Q: What is the target, and what does the starting design look like?

Target, a BolA family transcriptional regulator from Nitrobacter sp. 62-13: MSSHPTDFQGSVIDALREAIEQQIDNSQARVDGGGGHFNIDVTSPVFAGMSTLERQRLVYGAIAHLMRGDRPPVHAVDSLKTRTPAAS

Starting design, a 93-residue minibinder: NIAKKAVKLVKKVLKLLKKLEKKKDKEVREEAKSVVEEAFKVLEDADDKFNPLINVLFNVQILLNKDSISKAMYRLYQKAVKKALKEFEKQNQ

Modelled complex:
């Protein structure tokens, strides 16, 4: 069992995933990227009945603190996808 | 047509970000915030094909609400908006 990576990329990926999963009930976030640019894919039943805009507002609300400040670890989210698990 | 309205508004956001990179201007910054909000109203019921435009608008909204914004960040987000427009237009040819 290797230790977790300590590089900048791995730390920010975990922070994004944890922020989303803590804030959005029953969610699973998959995050990749680096260099301040990230792609995010989130699955949660809470998205059911929400428009694309409403879903993204919820996710960006959960992670906005990582994009604020003078030297934020997240400069941009290049791609955000939101999915529901439950309809199928 | 929702697609034409949304593209027009996002292109206006790009123009305003270019102005803000060159010179700090509180009126231009507030205009940019207003244009983003107008774009969200146009897109409130839009389907998933509009995802690139919606996504970049949230990124820009977060940028515009910071206390201090560098020229480098304005330039970064100009590139993000151009990329989102390109991706959206490619999907809708």
């Amino acid at each position: 069992m290797s230790s977790h990576p300590t590089d900048f990329q791995g730390s920010v990926i975990d922070a994004l995933r944890e922020a989303i999963e803590q804030q959005i009930d029953n969610s699973q976030a998959r995050v990749d990227g680096g260099g301040g640019h990230f792609n995010i894919d989130v699955t949660s039943p809470v998205f059911a009945g929400m428009s694309t805009l409403e879903r993204q507002r919820l996710v960006y609300g959960a992670i906005a603190h990582l994009m604020r400040g003078d030297r934020p670890p997240v400069h941009a989210v290049d791609s955000l996808k939101t999915r529901t698990p439950a309809a199928s | 047509n929702i697609a034409k309205k949304a593209v027009k508004l996002v292109k206006k956001v790009l123009k305003l970000l270019k102005k803000l990179e060159k010179k700090k201007d509180k009126e231009v910054r507030e205009e940019a915030k207003s244009v983003v909000e107008e774009a969200f109203k146009v897109l409130e019921d839009a389907d998933d094909k509009f995802n690139p435009l919606i996504n970049v608008l949230f990124n820009v909204q977060i940028l515009l609400n910071k206390d201090s914004i560098s020229k480098a960040m304005y330039r970064l987000y100009q590139k993000a908006v151009k990329k989102a427009l390109k991706e959206f237009e490619k999907q809708n040819q």

A: The binder's third helix lies against the target helix carrying Thr52, Leu53, Gln56, Arg57 and Tyr60. Binder Ile54, Phe58 and Ile62 supply nonpolar contact, while Asp48, Asn51, Asn55 and Asn59 form hydrogen bonds. The second helix, the fourth helix and a loop add contacts around the edges. All structures and binding outcomes here are computed, not measured. Each step modifies the template, meaning the leading design at that point.

Q: What does Q61P do?

A: It is expected to hurt badly. Neither residue has a stable contact with the target, but binder Lys66 loses its hydrogen bond to the backbone of target Met67. Proline lacks a backbone NH and probably distorts the third helix.

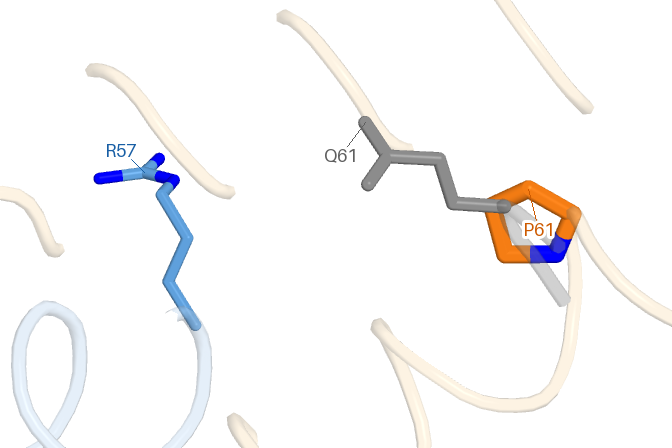
Q61P near target Arg57, with the old side chain in gray, the new one in orange and target residues in blue. These views use one predicted model apiece and draw its polar contacts as dashes; the text counts only contacts that most of the models share.

Q: And I54T, in the same helix?

A: That is expected to hurt. Isoleucine rests against target Thr52, Leu53 and Gln56. Threonine keeps Leu53 and hydrogen-bonds to Gln56, but binder Asn51 and Asn55 lose their own bonds to Gln56. A small polar group seems a poor trade for nonpolar bulk here.

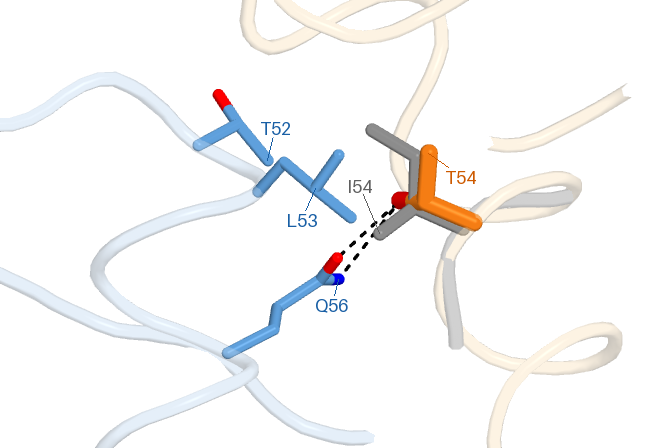
I54T with target Thr52, Leu53 and Gln56.

Q: What about K66Q, in the loop after that helix?

A: It is expected to help, and becomes part of the template. Glutamine retains lysine's bond to the backbone of target Met67, adds one to the backbone of Gly69 and lies against Arg68. A neutral amide can both donate and accept hydrogen bonds, and may sit more easily beside arginine than another positive charge does.

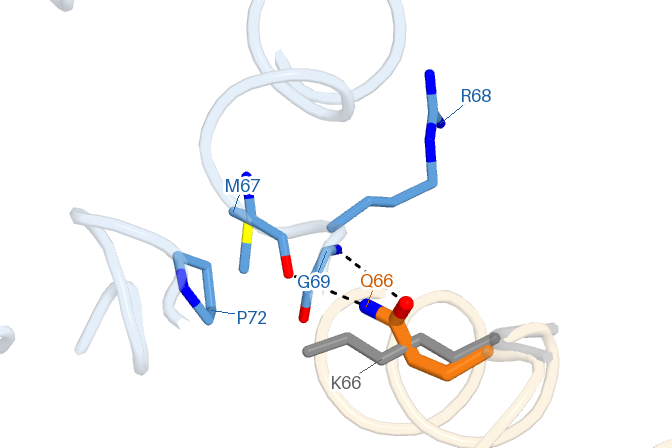
K66Q with target Met67, Arg68, Gly69 and Pro72.

Q: How does F40Q+L43A+N59A fare?

A: The prediction is that it hurts greatly. Binder Gln40 only grazes target Leu53, where phenylalanine sat firmly, and Ala43 loses a faint contact there. Ala59 cannot make asparagine's bonds to target Tyr60 and the Val77 backbone. Bonds to target Ser51, Thr52 and Gln56 also go, despite new contacts with Asp70. No single substitution can be blamed.

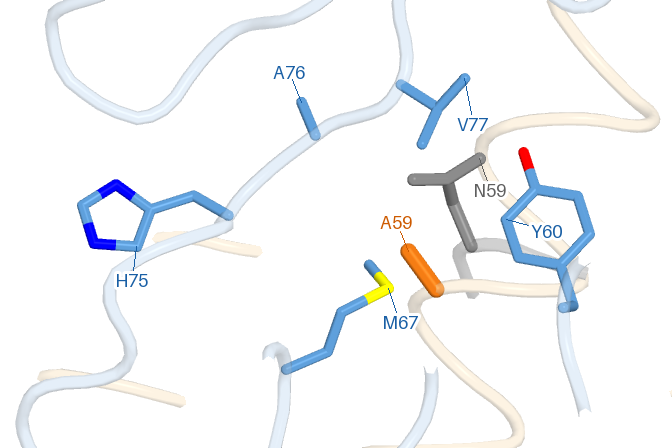
N59A with target Tyr60, Met67, His75, Ala76 and Val77.

Q: What happens with F40L alone?

A: This too is expected to hurt a great deal. Leucine still meets target Leu53, so the contacts don't explain the loss. The larger aromatic ring may fill the space better.

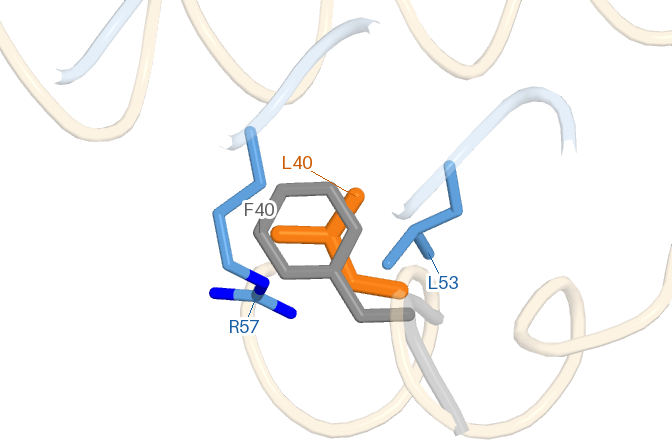
F40L with target Leu53 and Arg57.

Q: And I54H?

A: It is expected to hurt severely. Histidine leaves target Leu53 and merely brushes Thr52 and Gln56. Binder Asn51 loses its bond to the target's Leu80 backbone, and Asn55 its bond to Gln56. Together with the threonine result, this suggests the site prefers a branched, nonpolar side chain.

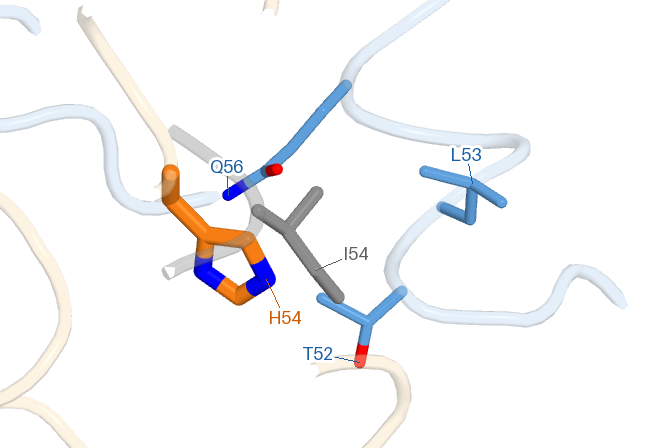
I54H with target Thr52, Leu53 and Gln56.

Q: What does D48S+Q66M+L76V give?

A: The combination is expected to hurt heavily. Binder Ser48 drops aspartate's hydrogen bond to target Thr52, and Val76 retreats from target His37. Binder Met66 touches target Pro72 but gives up glutamine's bonds to the loop backbone. Any of these losses could contribute.

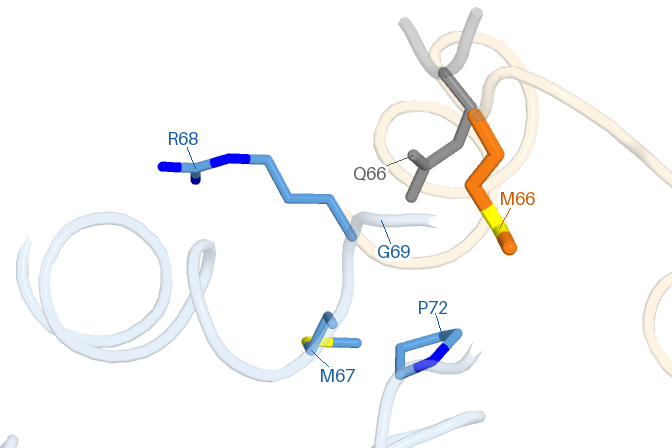
Q66M with target Met67, Arg68, Gly69 and Pro72.

Q: How about M73D, in the fourth helix?

A: No real change is predicted, and the template keeps methionine. Both side chains only skim target His75, which may be why the added charge matters so little.

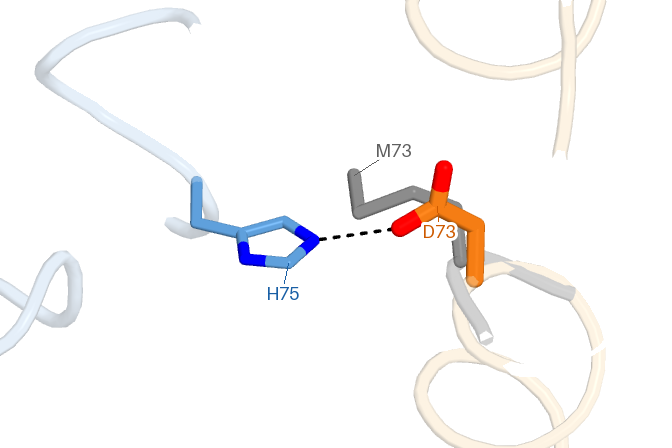
M73D with target His75.

Q: What does N59Q do?

A: It is expected to help, so it joins the template. Glutamine preserves the bonds to target Tyr60 and the Val77 backbone, and its extra methylene lets it nestle against Met67 and Val77 as well. That closer fit seems to outweigh the bonds lost from binder Asn55 and Gln66 to the backbones of target Asp78 and Met67, respectively.

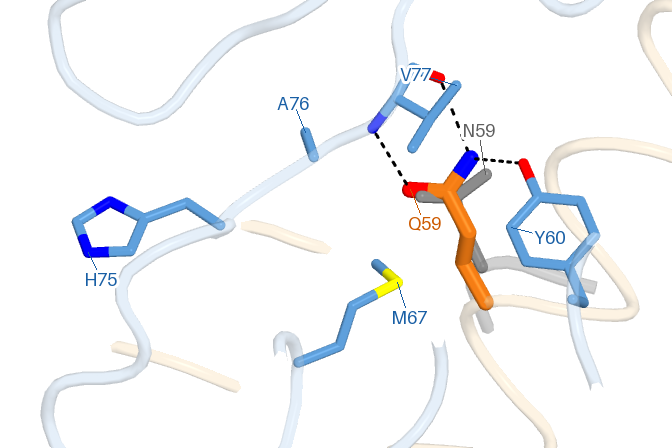
N59Q with target Tyr60, Met67, His75, Ala76 and Val77.

Q: And F58K+Q59N+Q66S?

A: It is expected to hurt sharply, and the binder can't be placed reliably, so the new contacts are unknown. Both adopted glutamines go, along with the ring that spans target Leu53, Gln56, Arg57 and Tyr60. Lysine near Arg57 is plausibly unfavorable, but its effect isn't isolated.

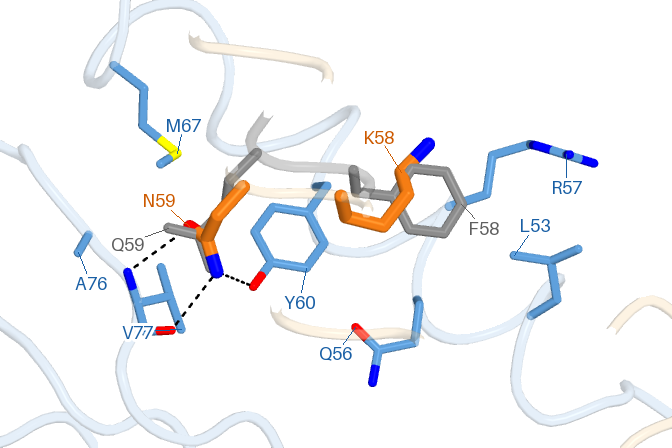
Q59N and F58K with target Leu53, Gln56, Arg57, Tyr60, Met67 and Val77.

Q: What comes of R29K, in the second helix?

A: It looks neutral and isn't carried forward. The charge is conserved, and neither residue engages the target.

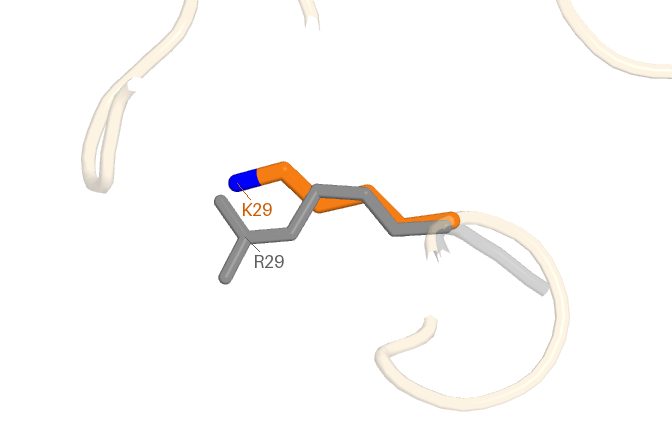
R29K, with no target residue close enough to draw.

Q: What about D47E+I62L+S68K?

A: Predicted binding stays about level, as does the template. Binder Leu62 keeps target Ala64 and Met67 but leaves Tyr60, while Glu47 and Lys68 stay peripheral. Target Thr52 trades contacts with binder Asp48 and Ile54 for a bond to Asn51, and binder Gln66 regains the target's Met67 backbone. The gains and losses may cancel.

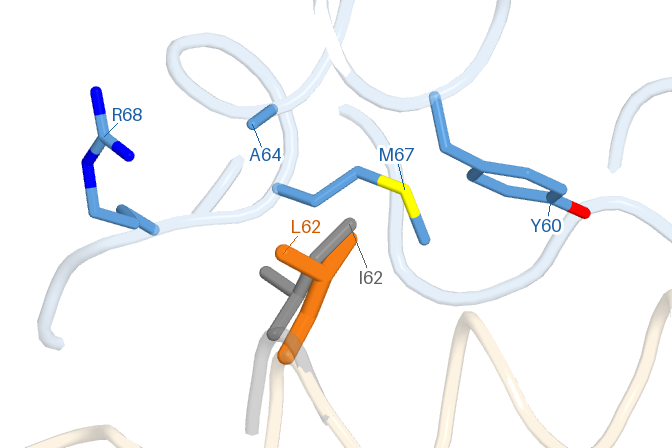
I62L with target Tyr60, Ala64, Met67 and Arg68.

Q: How does L43I+Q59R+L76M turn out?

A: This set is expected to hurt by a wide margin. Binder Arg59 lies against target Tyr60 and Ala76 without making glutamine's hydrogen bonds. Binder Ile43 slips away from target Leu53, Met76 loosens the contact leucine now has with target His75, and bonds to target Ser51 and Gln56 disappear. Arginine may be too long for the site, though it isn't tried alone.

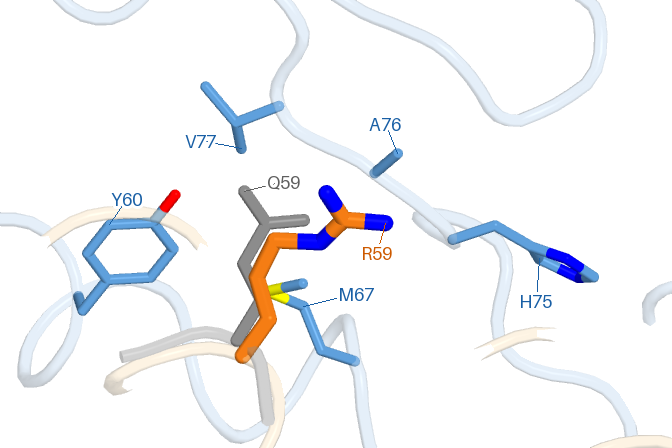
Q59R with target Tyr60, Met67, His75, Ala76 and Val77.

Q: And L43Y+S68V+K83R?

A: These are expected to hurt. Binder Tyr43 is as marginal to target Leu53 as leucine is, Val68 makes no lasting contact, and Arg83 loses lysine's light touch on target Asp78. Such small shifts leave the result unexplained.

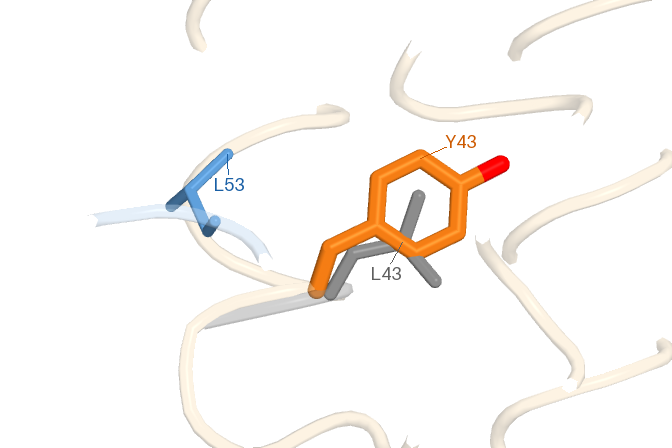
L43Y with target Leu53.

Q: What does I69V do?

A: It makes little predicted difference, so isoleucine stays. Neither side chain holds on to the target from this loop position, although the backbone of binder Asp48 picks up a bond to target Thr52.

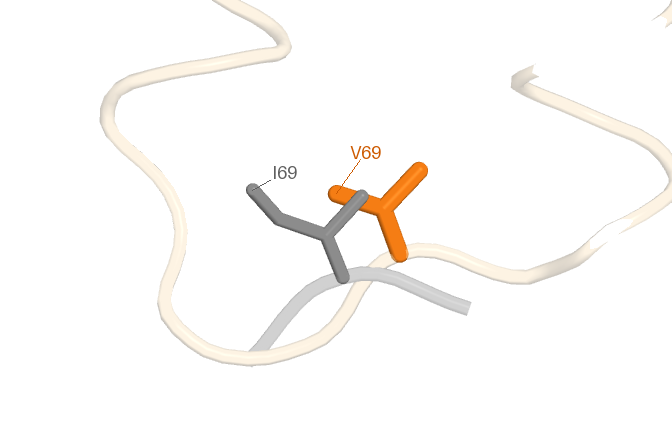
I69V, with no target residue near enough to show.

Q: What about E44K+K49E+N51A?

A: The trio is expected to help, and all three enter the template. Binder Lys44 keeps the bond to target Ser51, which uses the binder's backbone, and position 49 stays out of contact. Binder Ala51 bonds to target Gln56 through its backbone where asparagine used its side chain, and Asp48 adds a backbone bond to target Thr52. Alanine may steady the helix and allow a closer approach, but the credit can't be divided.

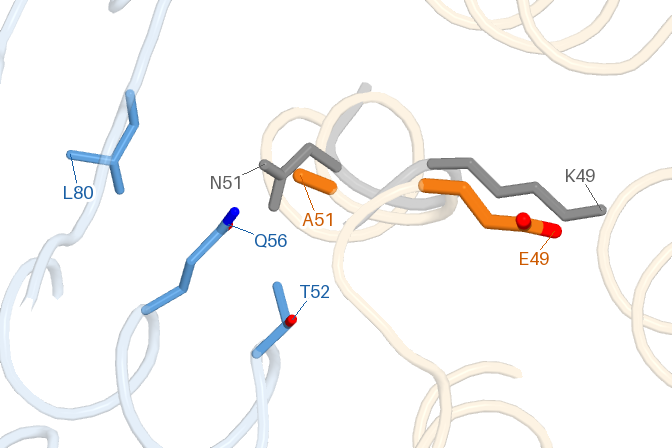
N51A and K49E with target Thr52, Gln56 and Leu80.

Q: How does F58W compare?

A: It comes out about even in the predictions, and phenylalanine remains. Tryptophan covers the same target residues, Leu53, Gln56, Arg57 and Tyr60, so the site appears to accept a bigger ring without rewarding it.

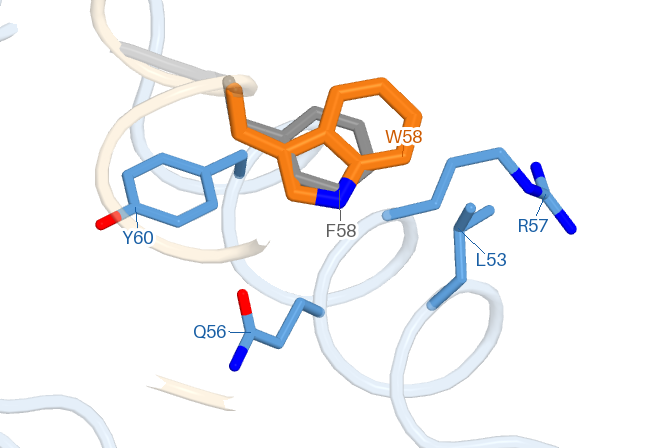
F58W with target Leu53, Gln56, Arg57 and Tyr60.

Q: And N65E?

A: No appreciable effect is expected, and it isn't adopted. Neither residue at this end of the third helix makes a persistent contact with the target.

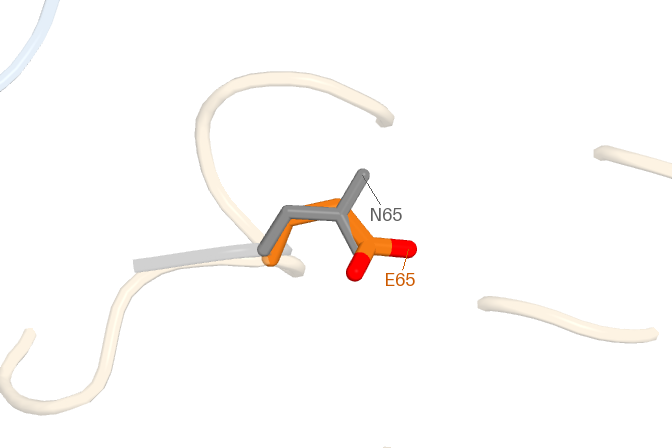
N65E, with no target residue within drawing range.

Q: Which design is best overall?

A: The one carrying E44K+K49E+N51A+N59Q+K66Q. Its predicted binding is far better than the starting design's, and its interface is modelled with confidence.

Final design: NIAKKAVKLVKKVLKLLKKLEKKKDKEVREEAKSVVEEAFKVLKDADDEFAPLINVLFQVQILLNQDSISKAMYRLYQKAVKKALKEFEKQNQ

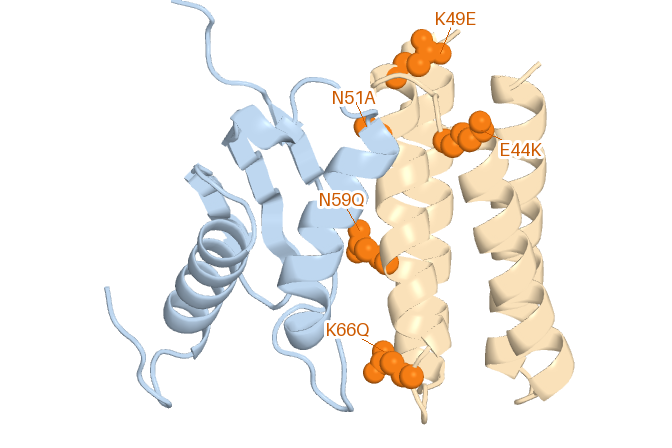
The final complex, with the target in pale blue, the binder in pale orange and side chains that differ from the start as orange spheres.

Q: What does this target want from a binder?

A: The predictions favor nonpolar cover for the target helix running from Thr52 to Met67. On the binder, that means phenylalanine at 40 and isoleucine at 54 around target Leu53, an aromatic ring at 58, and an aliphatic side chain at 62.

They also favor neutral amides that reach the target's exposed backbone. Binder Gln59 bonds to target Val77 and the Tyr60 side chain, Asn55 does likewise, and Gln66 bonds to target Gly69. Binder Asp48 holds target Thr52, and Leu76 and Tyr77 meet target His75. Binder positions 44 and 51 bond through their backbones, and alanine is enough at 51 in the combination tried.

The predictions argue against proline within the third helix, polar replacements at 54 and leucine at 40. Combinations that remove the amide at 59 or 66 also fare poorly, though other substitutions may share the blame.